# Refining a nanobody against a STAS domain

The target was a protein containing a STAS domain, a compact fold known from sulfate transporters and anti-sigma factor antagonists.

Target sequence: MVSDRQSIDVTRQQRVAVVFFRDELDLKDTAEATLALSRALTDTSTAGTLLDLSGLTFADSTQLNVILRAHAEHQDALRPFVLAGPYRSGVARLLEVTGVTDVLDLSDTVEDGIRRVHLLCDTARASAPEDTRH

The binder was a nanobody, numbered here sequentially along its chain.

Starting design: EVQLVESGGGLVQAGGSLRLSCAASGRTSGIINMGWFRQAPGKERTFVARIKWNDGITYYADSVKGRFTISRDNAKNTVYLQMNSLKPEDTAIYYCAALARISSSRYYLYWGQGTQVTVSS

Predicted starting complex, target first:
Amino acid sequence: MVSDRQSIDVTRQQRVAVVFFRDELDLKDTAEATLALSRALTDTSTAGTLLDLSGLTFADSTQLNVILRAHAEHQDALRPFVLAGPYRSGVARLLEVTGVTDVLDLSDTVEDGIRRVHLLCDTARASAPEDTRH
Amino acid sequence: EVQLVESGGGLVQAGGSLRLSCAASGRTSGIINMGWFRQAPGKERTFVARIKWNDGITYYADSVKGRFTISRDNAKNTVYLQMNSLKPEDTAIYYCAALARISSSRYYLYWGQGTQVTVSS
């Protein structure tokens, strides 16, 4: 089997940690997804984390709690966490029917998501006390 | 923590009715919405119905519109699913779900243990 990309991957674009969830994700992928989001969370060379869901064709409900936990951890670290589409119809429906769209920061495209991460980062830096960074 | 307990499942003839209940307990003040999903053997868990806790707006899967009705009792922290005109393809384990805020920045999707609904022809 030859594959040029992984269903879960992390890279950097424009000083943003970009985590990709691609293809199908279910319970078996929980540990790998959690690790990727943790790597992004701790990447101090970047302004924040973008979770690119544009390649995701299916996810079960357990993947939503992985995302919700990552959101909470990024909030605790004062680190931006934004989801990016375009969302495939099944994934968009899952996000809508569970109501997580009310609590997560969603962008329609990777480019808009990157801009959103930088905006949130600039806002957080303006608000954060200097001596609480470690 | 939020605990969800479903009840009301059972065996019913096609064309019949059942009413499912899901009672939430524990730290329920943060509930944002509650709803029902179902899972037939060997299949993925699929959406059935949801109700927003603060305004009562409801959502239904196309396959159940007109036959199923979701409702809530905020005083009892309970959601109901009235299932009418049941068909064999409604046979599944029905799971209650709740999206809840557990602290200012923490959200979690809670699930019940499921209740079996079997519709015989």

The site was mostly helical. One stretch of the target ran from F58 to D76, and another from R93 to V103, with G99 in a loop between helices. The nanobody's CDR3 reached both stretches, CDR1 and CDR2 met the second, and framework residues lay against the target's F58, S61, V97 and T98.

All structures and binding effects described here were computed, and experiments would be needed to confirm them.

## CDR contacts across the site

Trial 1 made the replacement K52R in CDR2, where lysine only grazed the target's D102. The variant performed on a par with the starting design in silico. Arginine came no closer to a firm contact, and the binder's N33 lost its hydrogen bond to the backbone of the target's T98. Exchanging one long, positive side chain for another apparently offered little, and K52 stayed.

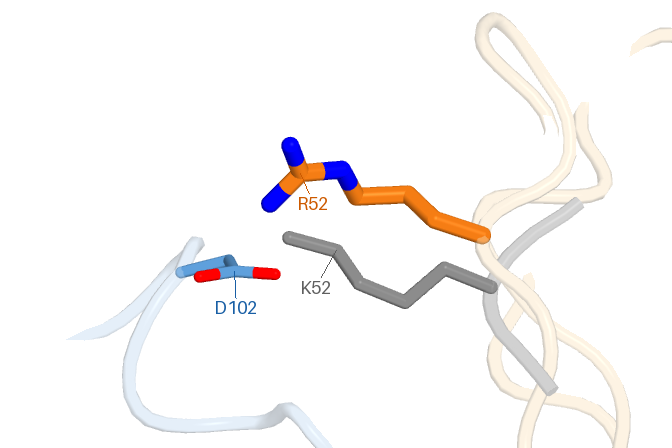
K52R beside the target's D102, with the old side chain in gray, the new one in orange and target residues in blue. The close-ups each come from a single predicted structure, whose polar contacts are dashed; the discussion ignores those that don't recur across predictions.

Trial 2 tested Y108D in CDR3, replacing a tyrosine that rested against the target's N65. It underperformed the starting design by a wide margin in silico. No reliable binding pose emerged. A short, charged aspartate probably could not supply the broad packing surface of the ring.

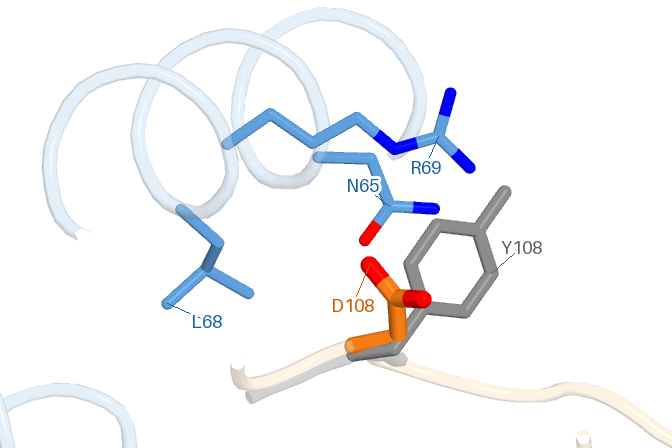
Y108D with the target's N65, L68 and R69.

Trial 3 combined I32L+R106K. In CDR1, I32 brushed the target's V103, while in CDR3, R106 packed against the target's A72 and formed a salt bridge with D76. The pair outperformed the starting design in silico and became the best design so far. Both new residues repeated the contacts of the old ones. Elsewhere, the binder's Y108 gained a hydrogen bond to the target's N65, and its R50 lost one to the backbone of E96. This trial alone could not assign the gain to either replacement.

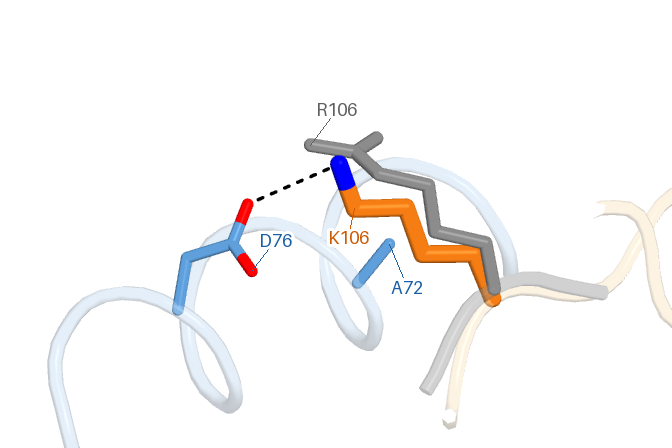
R106K with the target's A72 and D76.

Trial 4 introduced S105D in CDR3, where serine lay against the target's Q75. In silico, it outperformed the best design so far and was carried forward. Aspartate made only light contact with the target's H71 and Q75. The binder's R50 gained packing against the target's V97, while its L99 lost packing against V100. These shifts did not clearly explain the improvement.

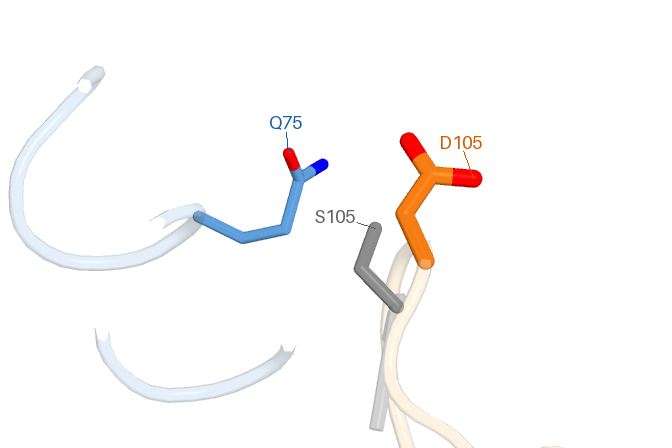
S105D next to the target's Q75.

## The CDR3 tyrosines and nearby contacts

In trial 5, Y108R replaced the tyrosine that now both packed against and hydrogen-bonded to the target's N65. This variant underperformed the best design so far in silico. Arginine merely skimmed the target's N65 and L68. Although long and able to donate hydrogen bonds, it seemed a poor substitute for a flat, rigid ring.

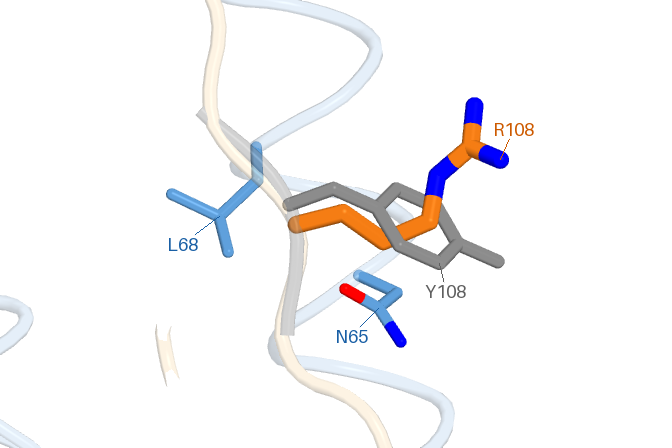
Y108R with the target's N65 and L68.

Trial 6 changed the neighboring tyrosine with Y107L. The original side chain had spanned the target's H71 and V103, joining the two stretches of the site. The result was severe underperformance in silico. Leucine kept V103 but not H71, and the binder's L99 lost its packing on the target's G99. Hydrophobic character alone was evidently not enough, perhaps because the ring's reach and shape also supported nearby contacts.

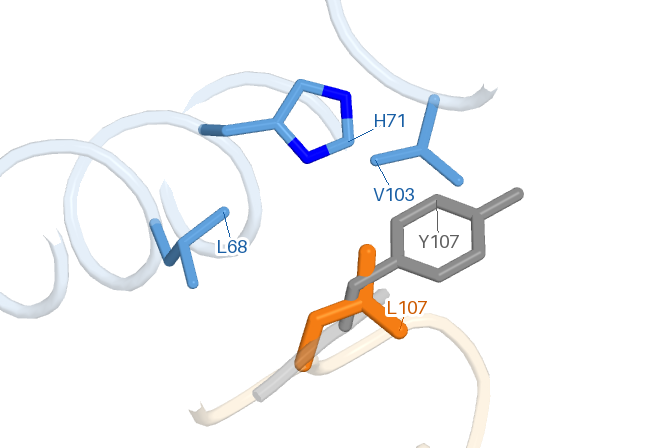
Y107L with the target's L68, H71 and V103.

Trial 7 tried Y108Q, again removing the ring and hydroxyl that met the target's N65. Glutamine underperformed tyrosine in silico. It made only glancing contact with the target's N65 and L68, and a new backbone hydrogen bond between the binder's D105 and the target's H71 did not compensate. Negative, positive and neutral polar side chains had now all fallen short here, suggesting that the ring's packing mattered more than polarity.

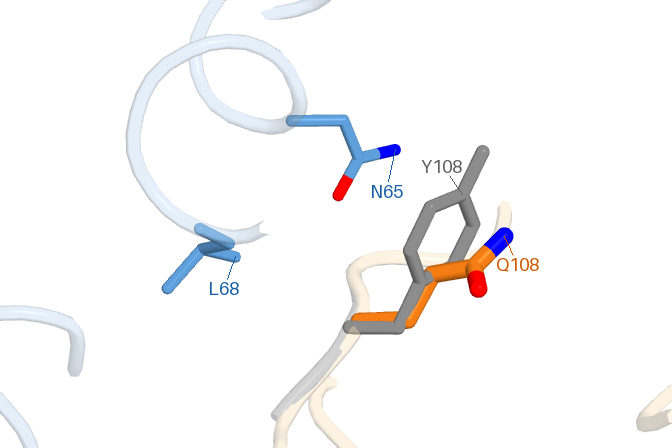
Y108Q with the target's N65 and L68.

Trial 8 paired R50L+Y107D. In CDR2, R50 hydrogen-bonded to the backbone of the target's E96 and V97 and packed against V97, while the binder's Y107 lay on H71 and V103. Together the replacements greatly underperformed the best design so far in silico. The complex could not be modelled with confidence. A leucine side chain cannot donate hydrogen bonds, and aspartate lacks tyrosine's nonpolar surface, so either change or both could have been responsible.

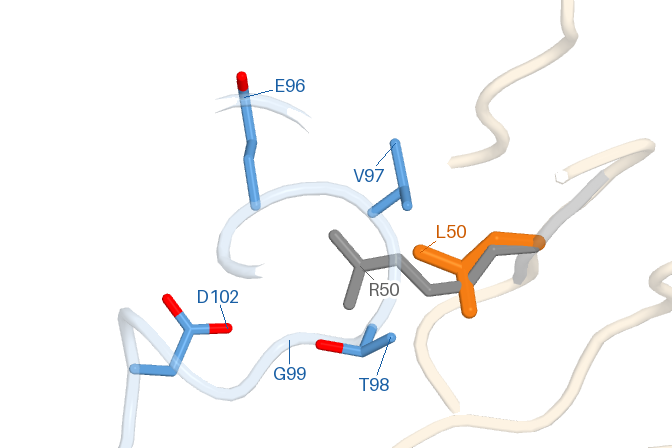
R50L, overlaid on the earlier design's pose, with the target's E96, V97, T98, G99 and D102.

Trial 9 made L99N in CDR3, where the binder's leucine sat against the target's G99. In silico, asparagine underperformed by a long way. It yielded no dependable pose. The two side chains are similar in size, so the likely difficulty was placing a polar amide beside a largely nonpolar patch that included the target's V100 and V103.

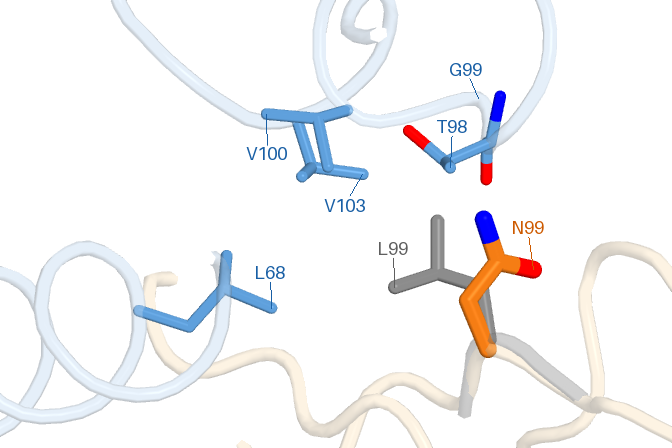
L99N, overlaid on the earlier design's pose, with the target's L68, T98, G99, V100 and V103.

Trial 10 put Y107E in place of the ring between the target's H71 and V103. It underperformed the best design so far in silico, though less severely than Y107L had. Like leucine, glutamate retained V103 and lost H71. The contacts did not fully explain why a charged residue fared better than a hydrophobic one, but both results pointed to a preference for tyrosine's shape.

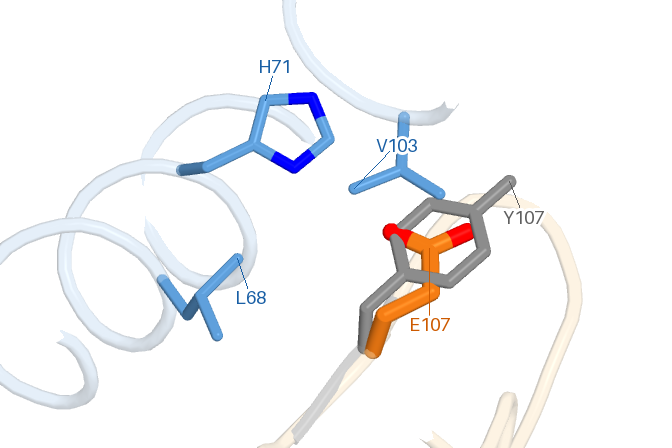
Y107E with the target's L68, H71 and V103.

Trial 11, K106R, restored the original arginine where lysine packed against the target's A72 and paired with D76. The reversion underperformed in silico. Arginine made the same packing contact and salt bridge, so the contacts gave no reason for the difference. The trial did isolate one of the two replacements from trial 3, showing that lysine was favored in this background. The separate effect of I32L remained unknown.

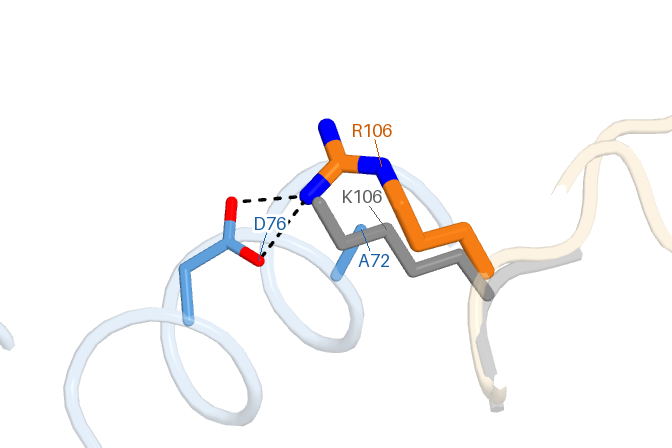
K106R with the target's A72 and D76.

## CDR1 and CDR3 around the target's loop and helices

Trial 12 brought N33L into CDR1. By this stage the asparagine was only in faint contact with the target's T98 and G99. Leucine outperformed it in silico, and the variant became the best design so far. L33 packed against T98, while the binder's F37 gave up its own contact there. In CDR2, K52 gained a salt bridge with the target's D102, and Y59 gained packing against V97. Threonine has a methyl group as well as a hydroxyl, so a nonpolar partner may have suited it better than a loosely engaged amide, helping CDR2 settle against the target too.

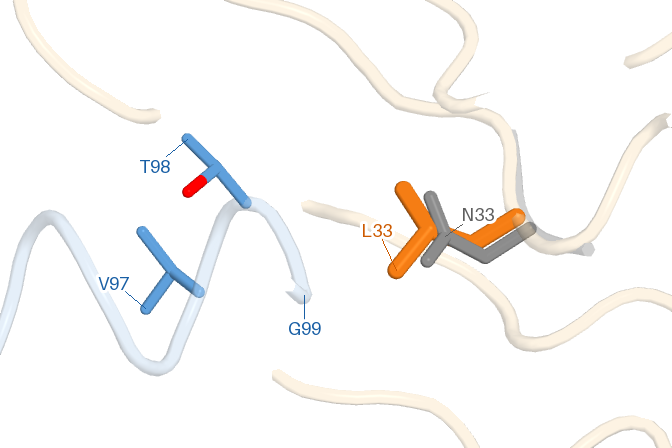
N33L with the target's V97, T98 and G99.

Trial 13 joined L99A+Y107L. In the updated design, the binder's L99 packed against the target's G99 and V103, and its Y107 also rested on V103. This combination underperformed drastically in silico. No trustworthy pose was found. Shrinking both side chains probably stripped away much of the packing around V103, but Y107L had already fared very poorly alone, so alanine's share could not be judged.

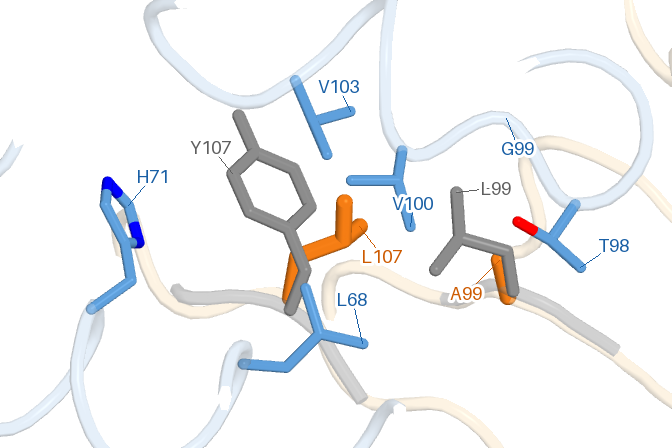
L99A+Y107L, overlaid on the earlier design's pose, with the target's L68, H71, T98, G99, V100 and V103.

Trial 14 tested D105Y+Y108Q, at CDR3 positions that packed against the target's Q75 and N65, respectively. Against the best design so far, it underperformed heavily in silico. Y105 kept the Q75 contact and added a backbone hydrogen bond to the target's H71. However, Q108 only brushed N65 and L68, and the binder's L99 lost its packing on V103. The earlier result for Y108Q made it a plausible contributor, while D105Y was never assessed separately.

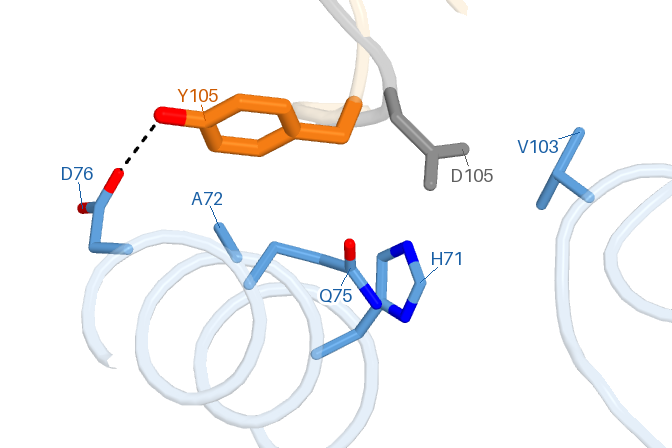
D105Y with the target's H71, A72, Q75, D76 and V103.

Trial 15 used L99G to remove the side chain that lay on the target's G99 and V103. Glycine underperformed leucine in silico. It had no lasting contact with the target, and the binder's Y108 lost its packing on N65. Meanwhile, the binder's Y107 gained packing against the target's L68 and G99 and a hydrogen bond to the T98 backbone. The tyrosine may have partly filled the vacated space, which could explain why the decline was milder than with asparagine.

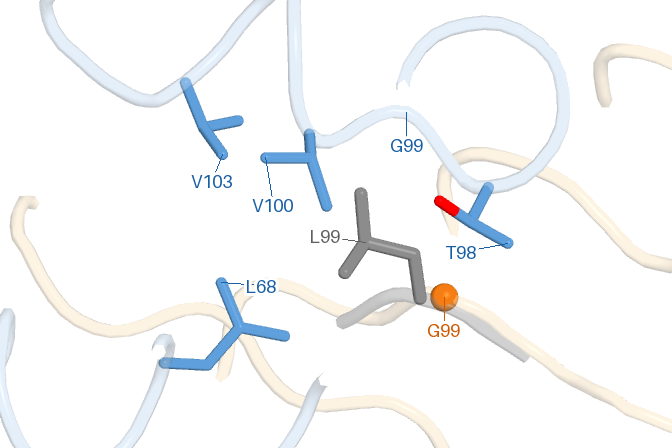
L99G with the target's L68, T98, G99, V100 and V103.

Trial 16 made Y107I, where the ring's steady packing partner was now the target's V103. Large underperformance followed in silico. The variant could not be placed reliably on the target. As with leucine, a branched aliphatic side chain seemed unable to stand in for the ring. Because Y107 no longer packed on the target's H71 in this background, that contact was unlikely to be the whole reason for its value.

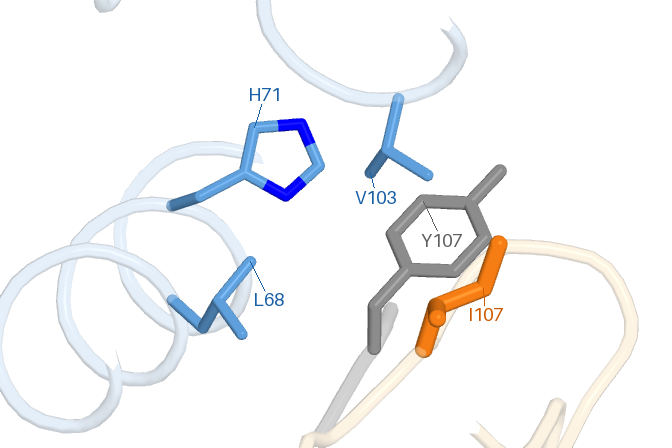
Y107I with the target's L68, H71 and V103.

Trial 17 enlarged the binder's leucine against the target's G99 and V103 with L99W. Tryptophan underperformed sharply in silico. Its binding pose was left unresolved, possibly because the bulky ring did not fit the available space. Together with the asparagine and glycine results, this suggested a need for a nonpolar side chain of moderate size.

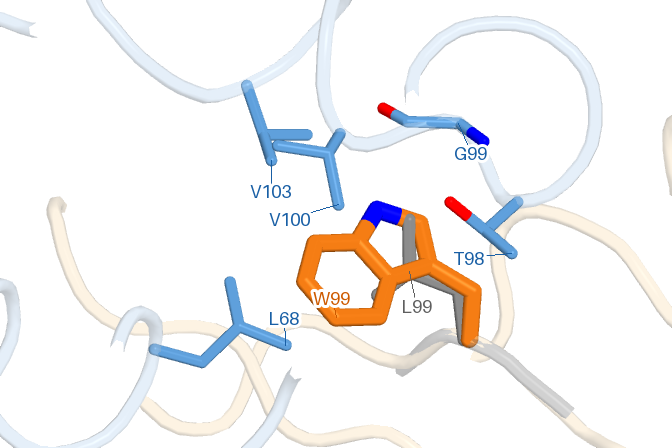
L99W, overlaid on the earlier design's pose, with the target's L68, T98, G99, V100 and V103.

## What this target wants from a binder

The best design overall came from trial 12 and carried I32L+N33L+S105D+R106K. It far outperformed the starting design in silico, and its interface was predicted with confidence.

Final design: EVQLVESGGGLVQAGGSLRLSCAASGRTSGILLMGWFRQAPGKERTFVARIKWNDGITYYADSVKGRFTISRDNAKNTVYLQMNSLKPEDTAIYYCAALARISSDKYYLYWGQGTQVTVSS

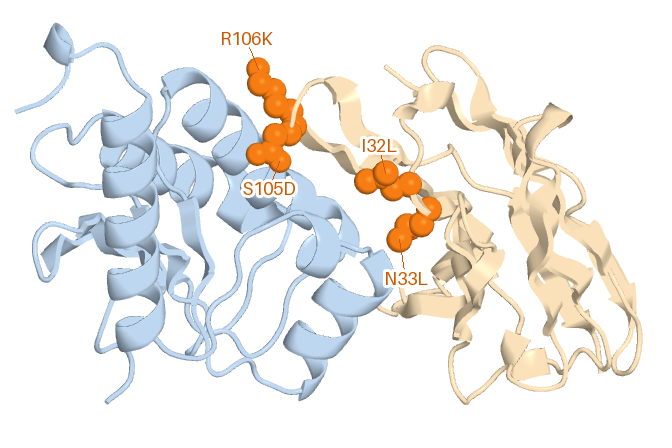
The whole final complex, with the target in pale blue, the binder in pale orange and the side chains that differ from the start as orange spheres.

The predictions favored close packing around the target's T98, G99 and V103, supplied by leucines at binder positions 33 and 99 and tyrosine at 107. They also favored tyrosine at binder position 108 against the target's N65. The binder's L109 and framework residues, including F37, F47 and W111, completed the modelled surface, although none was varied.

Around this packing, the final model paired positive binder residues with the target's acids: R50 with E96, K52 with D102 and K106 with D76. Lysine was preferred to arginine at 106, whereas the two were comparable at 52 in the starting design. Aspartate was preferred to serine at 105, without a clear explanation from its contacts.

The predictions argued against aliphatic or acidic substitutes for the binder's Y107, against charged or amide substitutes for Y108, and against making position 99 polar, bulky or empty. Shape appeared to matter as much as chemical class, and a new hydrogen bond elsewhere did not make up for losing a well-fitted side chain.